Minibinder variants against a Vibrio antitoxin protein

The target is the antitoxin Xre/MbcA/ParS-like toxin-binding domain-containing protein from Vibrio.

Target sequence: MPHDIDETVIVAKAIVKMFTHWGLQDSTQLKILGMSDSDDVVLRDMRDGSTGLPNEGEIRSRARHLLTIHKYLRLLYPQNKELLYGWVKMHNKHLGGLTPLDVMMTGDFQRVITLLNKQVQH

Starting binder: MTIEEKEEQLAREFKRAFANLPDDADSIALFKDAFDLSYDALGVERTPEMRELSRKVEEKLREARRRAAQ

The predicted pose of the binder on its target:
């Protein structure tokens, strides 16, 4: 079968499934990825595997950060799906009472990743 | 679709992507992370075939990182 699948197609689909488990509305998914409100069709196509990540450095950087966040959460909560997918909506004292989702909405993925890295390392 | 049908579609998609995966460390790492995330999100255990694919991806990633360190 002579079919090539762009690896960003599988990455986009995986991230959108993670967003569903986080319980995010489409507008929040677009904002976290750095996509505009007018890109709702692109988001839908990513969800069903029709297209990959837009070829924009900021969007792809955010996708890499999101995969890193999931990877750390897998390490912390390998057998607790409630915490694995619920953590981003929990208020966190190390984020000044904000949720990790609040911080990601501002674009500060590194603050979330740094927090998770510290928890993984103990 | 049933969970089994969803897993079968996922497996087909990842097998196709692996067959044409670029051999640089960044592409392979991205593939691996998406692979793990997709199975986590579906909530199923990998089949024996998909466990073997996972092992091949990890080996390919180690090899690519070794090349990049030269």
């Amino acid at each position: 079968m002579p079919h090539d699948i762009d690896e960003t197609v599988i990455v986009a689909k995986a991230i959108v499934k993670m967003f569903t488990h986080w319980g995010l509305q489409d507008s929040t998914q677009l904002k976290i990825l750095g996509m505009s409100d007018s890109d709702d069709v692109v988001l839908r196509d990513m969800r069903d595997g029709s297209t990959g990540l837009p070829n924009e450095g900021e969007i792809r950087s955010r996708a890499r950060h999101l995969l890193t966040i999931h990877k750390y959460l897998r390490l912390l909560y390998p057998q607790n799906k409630e915490l694995l997918y619920g953590w981003v909506k929990m208020h966190n004292k190390h984020l000044g009472g904000l949720t990790p989702l609040d911080v990601m909405m501002t674009g500060d993925f590194q603050r979330v990743i740094t927090l998770l890295n510290k928890q993984v390392q103990h | 679709m049933t969970i089994e049908e969803k897993e079968e579609q996922l497996a087909r998609e990842f097998k196709r992507a692996f067959a044409n995966l670029p051999d640089d460390a960044d592409s392979i790492a991205l593939f691996k992370d998406a692979f793990d995330l997709s199975y986590d999100a579906l909530g199923v255990e990998r089949t024996p075939e998909m466990r073997e694919l996972s092992r091949k991806v990890e080996e390919k990633l180690r090899e690519a990182r070794r090349r990049a360190a030269q």

All structures and binding outcomes here are computed predictions, not measurements.

1. With the starting binder as the reference, the first candidate changes leucine 37 to glutamate. The leucine, on the binder's second helix, rests against target Ala14, Met18 and His70. By the model, this candidate is far less likely to bind. No reliable complex is predicted, probably because a charge is costly to bury in this largely nonpolar patch.

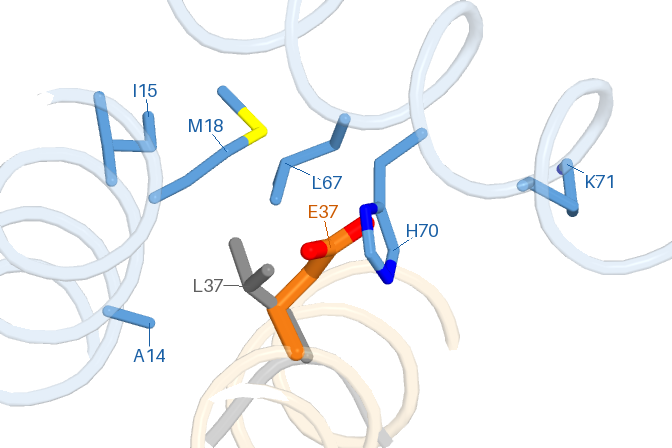
Leucine 37 (gray) to glutamate (orange), with target residues including Ala14, Met18 and His70 in blue. Throughout, dashed lines are the polar contacts of just the one model drawn; a bond that most other predictions lack is treated as absent in the text.

2. Two second-helix substitutions come together: phenylalanine 31 to isoleucine and aspartate 40 to alanine. The phenylalanine touches target Ile10, while the aspartate forms a salt bridge with target Arg74, a hydrogen bond to His70 and a backbone hydrogen bond with Tyr85. Predicted binding becomes far less likely. The model cannot place the binder with confidence; losing the aspartate's polar contacts may contribute, but neither change is tested alone.

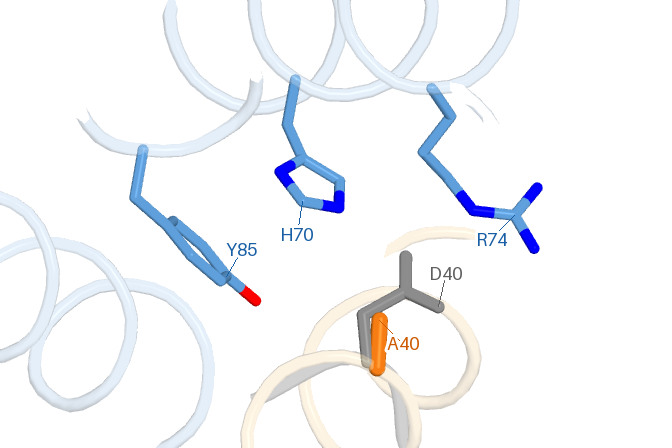
Aspartate 40 to alanine, overlaid on the reference beside target His70, Arg74 and Tyr85.

3. This candidate changes phenylalanine 14 to leucine and leucine 37 to arginine. The phenylalanine reaches target Ile10 from the first helix, and the leucine meets target Ala14, Met18 and His70. The model rates the pair far less likely to bind. No dependable arrangement emerges. A long, charged arginine plausibly suits the leucine's patch poorly, although the two effects are not separated.

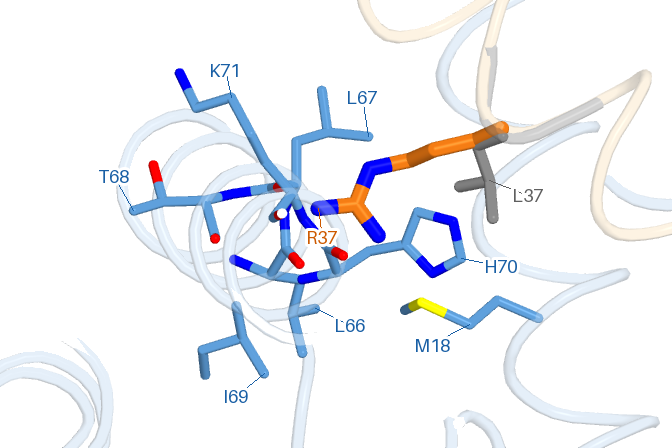
Leucine 37 to arginine, overlaid on the reference near target Met18, Leu67 and His70.

4. The substitution is phenylalanine 31 to glutamate, replacing a ring that lies against target Ile10. Binding is far less likely, by the model. There is no trustworthy complex to inspect, but a carboxylate would cover the isoleucine poorly and might repel nearby target Glu7.

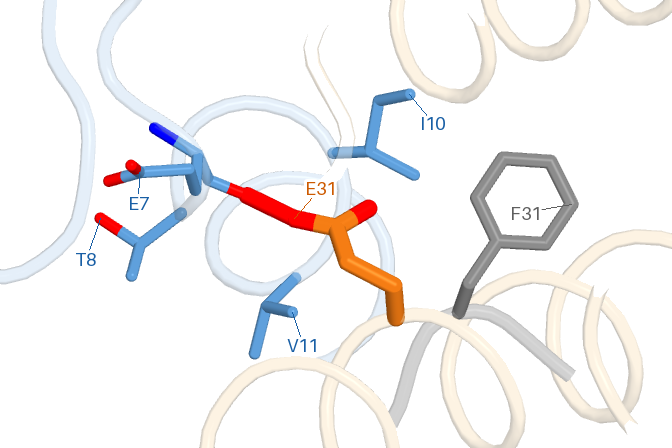
Phenylalanine 31 to glutamate, with target Glu7, Ile10 and Val11.

5. On the first helix, glutamate 13 to glutamine alters a residue that forms a salt bridge with target Lys13. The model finds this candidate less likely to bind. The glutamine only grazes target Ile10 and Lys13, while binder Ala41 gains contact with target Lys17. Since the side chains are similar in size, the missing charge is the likely cause.

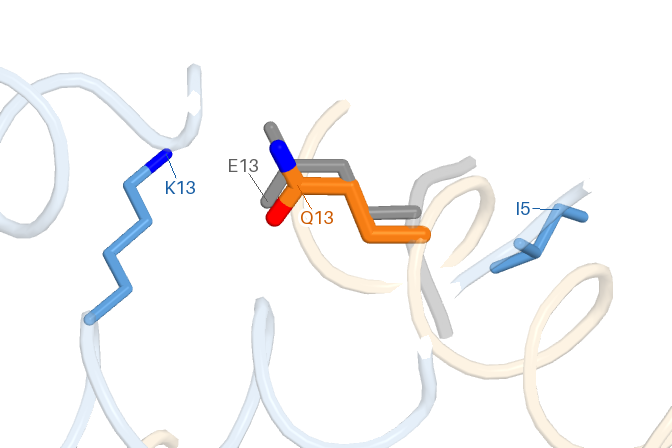
Glutamate 13 to glutamine, with target Ile5 and Lys13.

6. Next is arginine 16 to lysine, where the first helix leans on target Ile5. The modelled likelihood of binding is about the same, and the starting binder remains the reference. The lysine makes no consistent target contact, and binder Asp40 loses its packing against target Arg74. These particular contacts appear to contribute little.

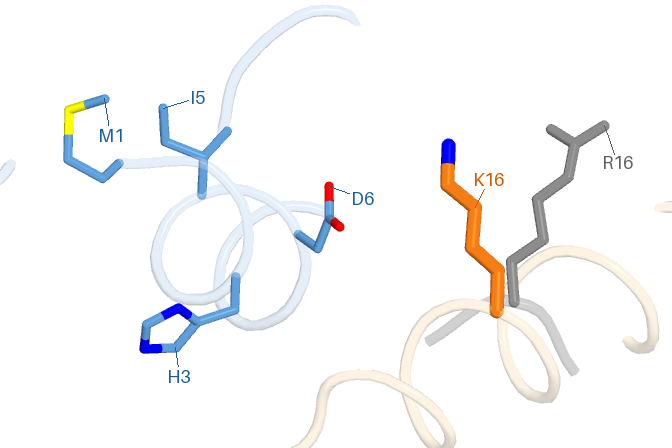
Arginine 16 to lysine, with target His3, Ile5 and Asp6.

7. Changing glutamate 13 to aspartate shortens the side chain paired with target Lys13. This candidate is more likely to bind, by the model, and becomes the reference. The aspartate keeps the salt bridge and also touches target Ile5. The shorter acid seems to fit more snugly while preserving the charge.

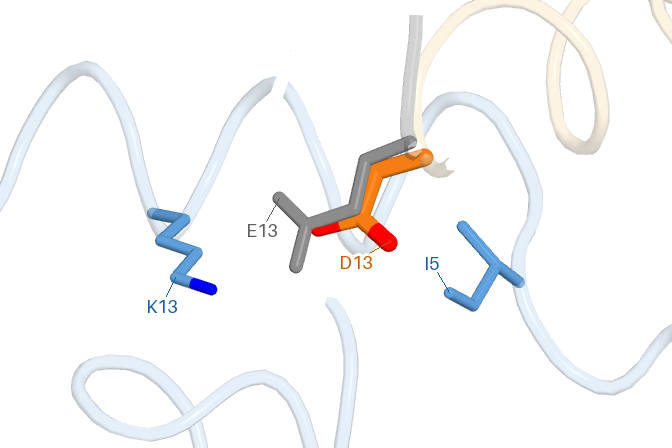
Glutamate 13 to aspartate, with target Ile5 and Lys13.

8. The second helix takes leucine 30 to isoleucine and alanine 34 to phenylalanine. The leucine contacts target Arg64, and the alanine sits against target Ile10 and Val11. Together they make predicted binding far less likely. The binder finds no convincing placement. A ring may not fit where a methyl group did, though isoleucine's branching near the backbone could also matter.

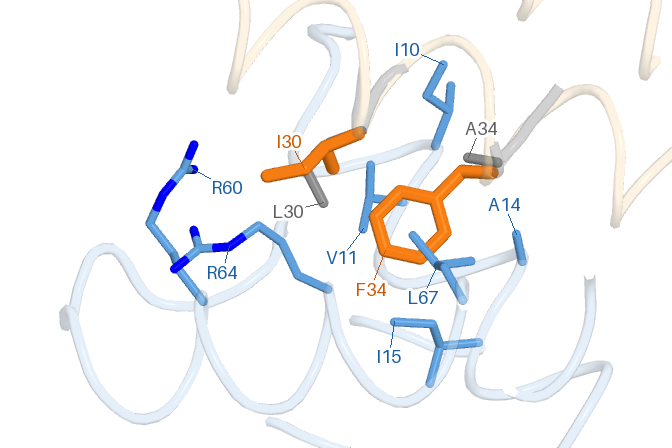
Leucine 30 to isoleucine and alanine 34 to phenylalanine, overlaid on the reference near target Ile10, Val11 and Arg64.

9. Aspartate 40 to leucine replaces the residue that hydrogen-bonds to target His70 and pairs with Arg74. The model judges binding far less likely. The leucine still touches target Arg74 but makes neither polar interaction. Binder Phe31 and Leu37 lose target Ile10 and Ala14, respectively, and binder Asp33 loses its salt bridge to target Lys71. New contacts from binder Ser27 to target Arg60 and binder Leu30 to target Val11 do not compensate. A polar group here probably helps seat the whole helix.

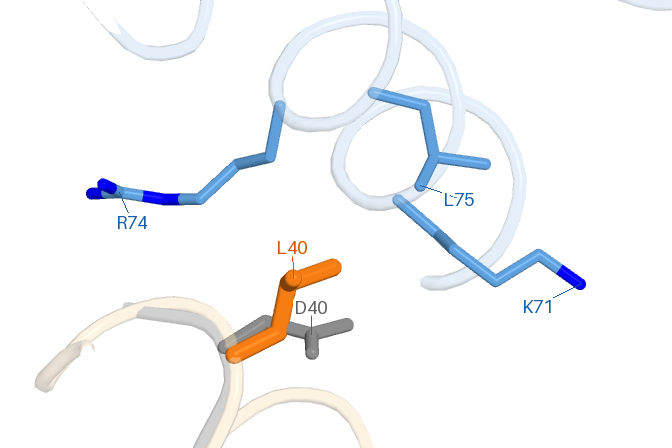
Aspartate 40 to leucine, with the reference overlaid on the candidate near target Lys71, Arg74 and Leu75.

10. This candidate changes leucine 30 to methionine, at a position touching target Arg64. By the model it is more likely to bind, so it is the new reference. The methionine retains that contact and reaches target Val11, Arg60, Ala63 and Leu67, while binder Ser27 gains a hydrogen bond to target Arg60. The longer, flexible chain apparently fills a hollow lined by nonpolar residues and arginine stems.

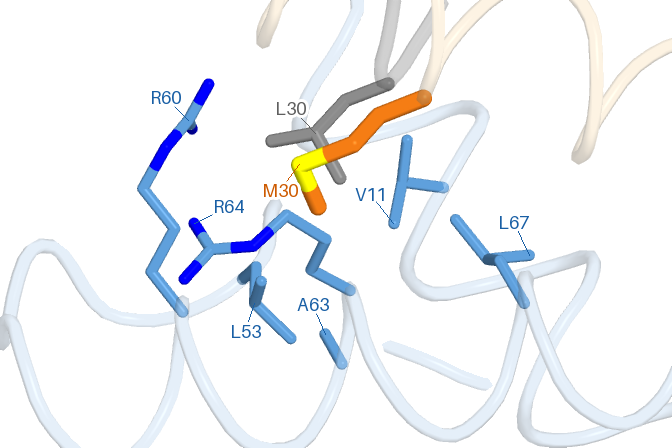
Leucine 30 to methionine, with target Val11, Arg60, Ala63, Arg64 and Leu67.

11. Phenylalanine 31 to arginine replaces a ring that now contacts target Glu7 and Ile10. The predicted chance of binding falls sharply. The arginine forms a salt bridge with target Glu7 but leaves Ile10, which binder Phe35 now touches. Binder Phe14 also loses target Ile10, and binder Arg16 and Ala17 lose target Ile5. The new charge pair seems a poor exchange for nonpolar packing across both helices.

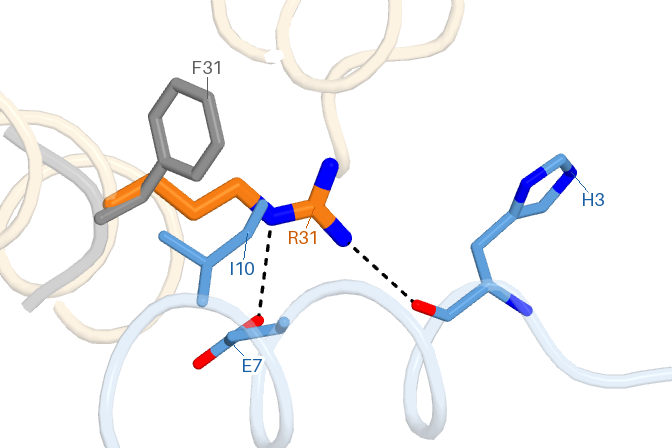
Phenylalanine 31 to arginine, with target His3, Glu7 and Ile10.

12. Asparagine 20 to phenylalanine accompanies leucine 37 to histidine. The asparagine, on the first helix, touches target Asp4; the leucine covers target Ala14, Met18 and His70. In the model, this candidate is far less likely to bind. No well-defined complex results. Histidine may be too polar for its patch, and phenylalanine offers an acid little, but either could be responsible.

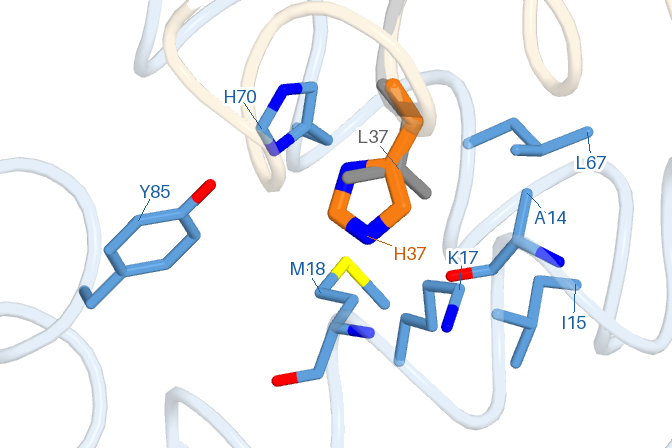
Leucine 37 to histidine, overlaid on the reference near target Ala14, Met18 and His70.

13. This candidate combines leucine 21 to serine with leucine 37 to glutamate. The first leucine touches target Glu7 from a loop, and the second meets target Ala14, Met18 and His70. Modelled binding is far less likely. The binder's placement is uncertain, as in candidate 1, so the glutamate could suffice to explain it, leaving the serine's effect unknown.

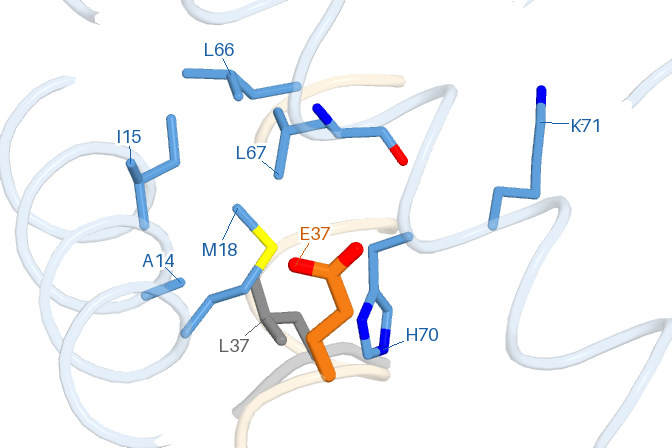
Leucine 37 to glutamate, overlaid on the reference near target Ala14, Met18 and His70.

14. The first helix takes phenylalanine 14 to leucine and asparagine 20 to arginine, at positions touching target Ile10 and Asp4, respectively. The model rates this candidate more likely to bind, and both substitutions enter the reference. Each keeps its partner, and the arginine adds a salt bridge to target Asp4. That pairing is a plausible source of the gain, but neither substitution is isolated.

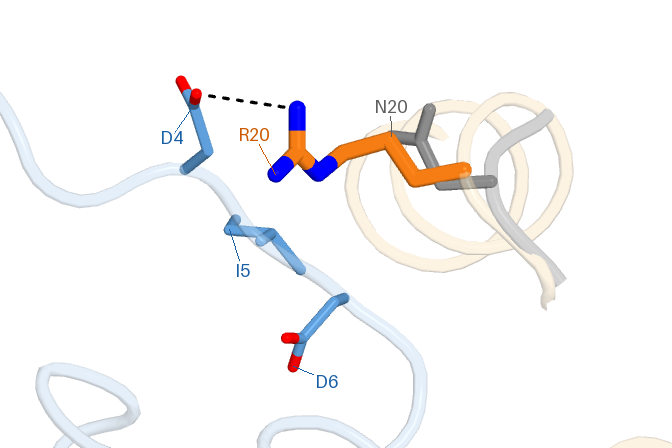
Asparagine 20 to arginine, with target Asp4, Ile5 and Asp6.

15. Aspartate 40 to asparagine neutralizes a residue contacting target His70, Arg74 and Tyr85. Binding is about as likely as before, by the model, and the reference stands. The asparagine keeps the hydrogen bond to target His70 and lies against Arg74, without the salt bridge or the backbone bond with Tyr85. Set beside candidate 9, this suggests that hydrogen bonding to the histidine matters more than charge.

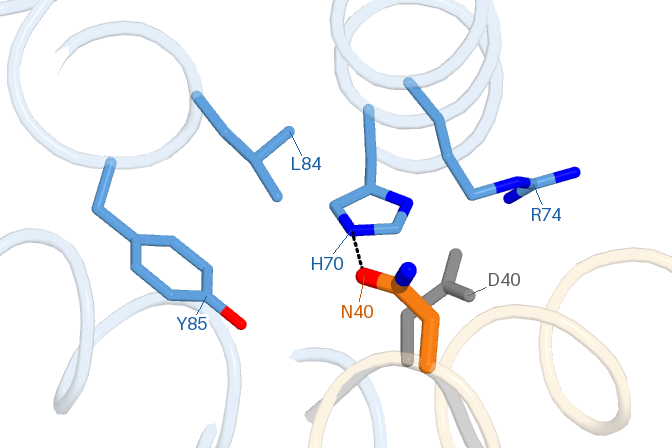
Aspartate 40 to asparagine, with target His70, Arg74 and Tyr85.

16. Aspartate 33 to asparagine joins leucine 37 to isoleucine on the second helix. The aspartate touches target Leu67 and forms a salt bridge with Lys71; the leucine meets target Ala14, Met18 and His70. The predicted likelihood of binding is essentially unchanged, so neither is kept. The asparagine touches both partners without the salt bridge, and the isoleucine holds the patch and adds target Leu67. Binder Asp40 shifts its packing from target His70 to Arg74 and gains a backbone hydrogen bond with target Lys81, while binder Ala41 reaches target Lys17. A similarly sized nonpolar residue seems tolerated at position 37, although opposing effects could cancel.

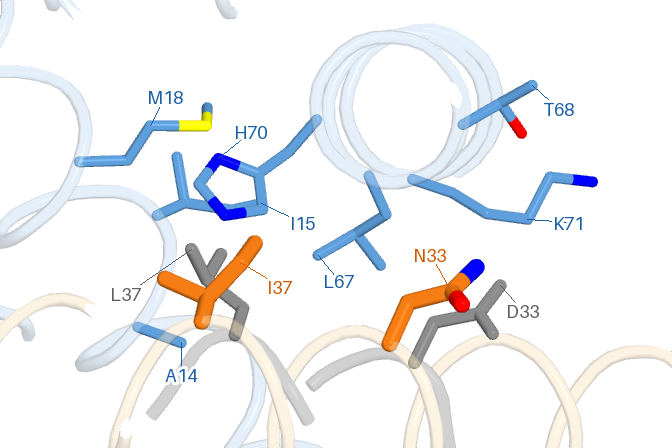
Aspartate 33 to asparagine and leucine 37 to isoleucine, with target Ala14, Met18, Leu67, His70 and Lys71.

The best design is candidate 14, which differs from the start by carrying Asp13, Leu14, Arg20 and Met30. By the model, it is far more likely to bind than the starting binder, and its interface is confidently predicted.

Final binder: MTIEEKEEQLARDLKRAFARLPDDADSIAMFKDAFDLSYDALGVERTPEMRELSRKVEEKLREARRRAAQ

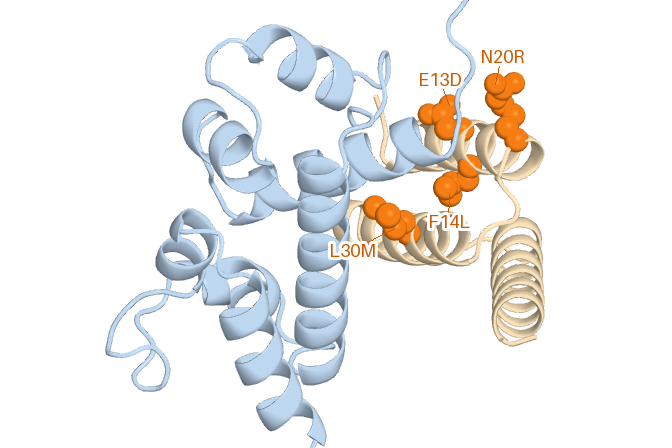
The final complex, with the target pale blue, the binder pale orange and side chains that differ from the start as orange spheres.

The predictions favor a nonpolar core on the binder's second helix: methionine at 30 reaching target Val11 and Leu67, phenylalanine at 31 over target Ile10, and leucine or perhaps isoleucine at 37 against target Ala14 and Met18. Position 34 probably needs to stay small, though the evidence comes from a paired substitution.

Around that core, they favor aspartate or asparagine at binder position 40 to hydrogen-bond with target His70. Aspartate is preferred at 13, where it touches target Ile5, although its salt bridge to target Lys13 is not evident in the final complex. Arginine at 20, facing target Asp4, is favored together with leucine at 14. The binder changes to avoid, by the model, are a charge at 31 or 37, a nonpolar side chain at 40 and neutralizing the acid at 13.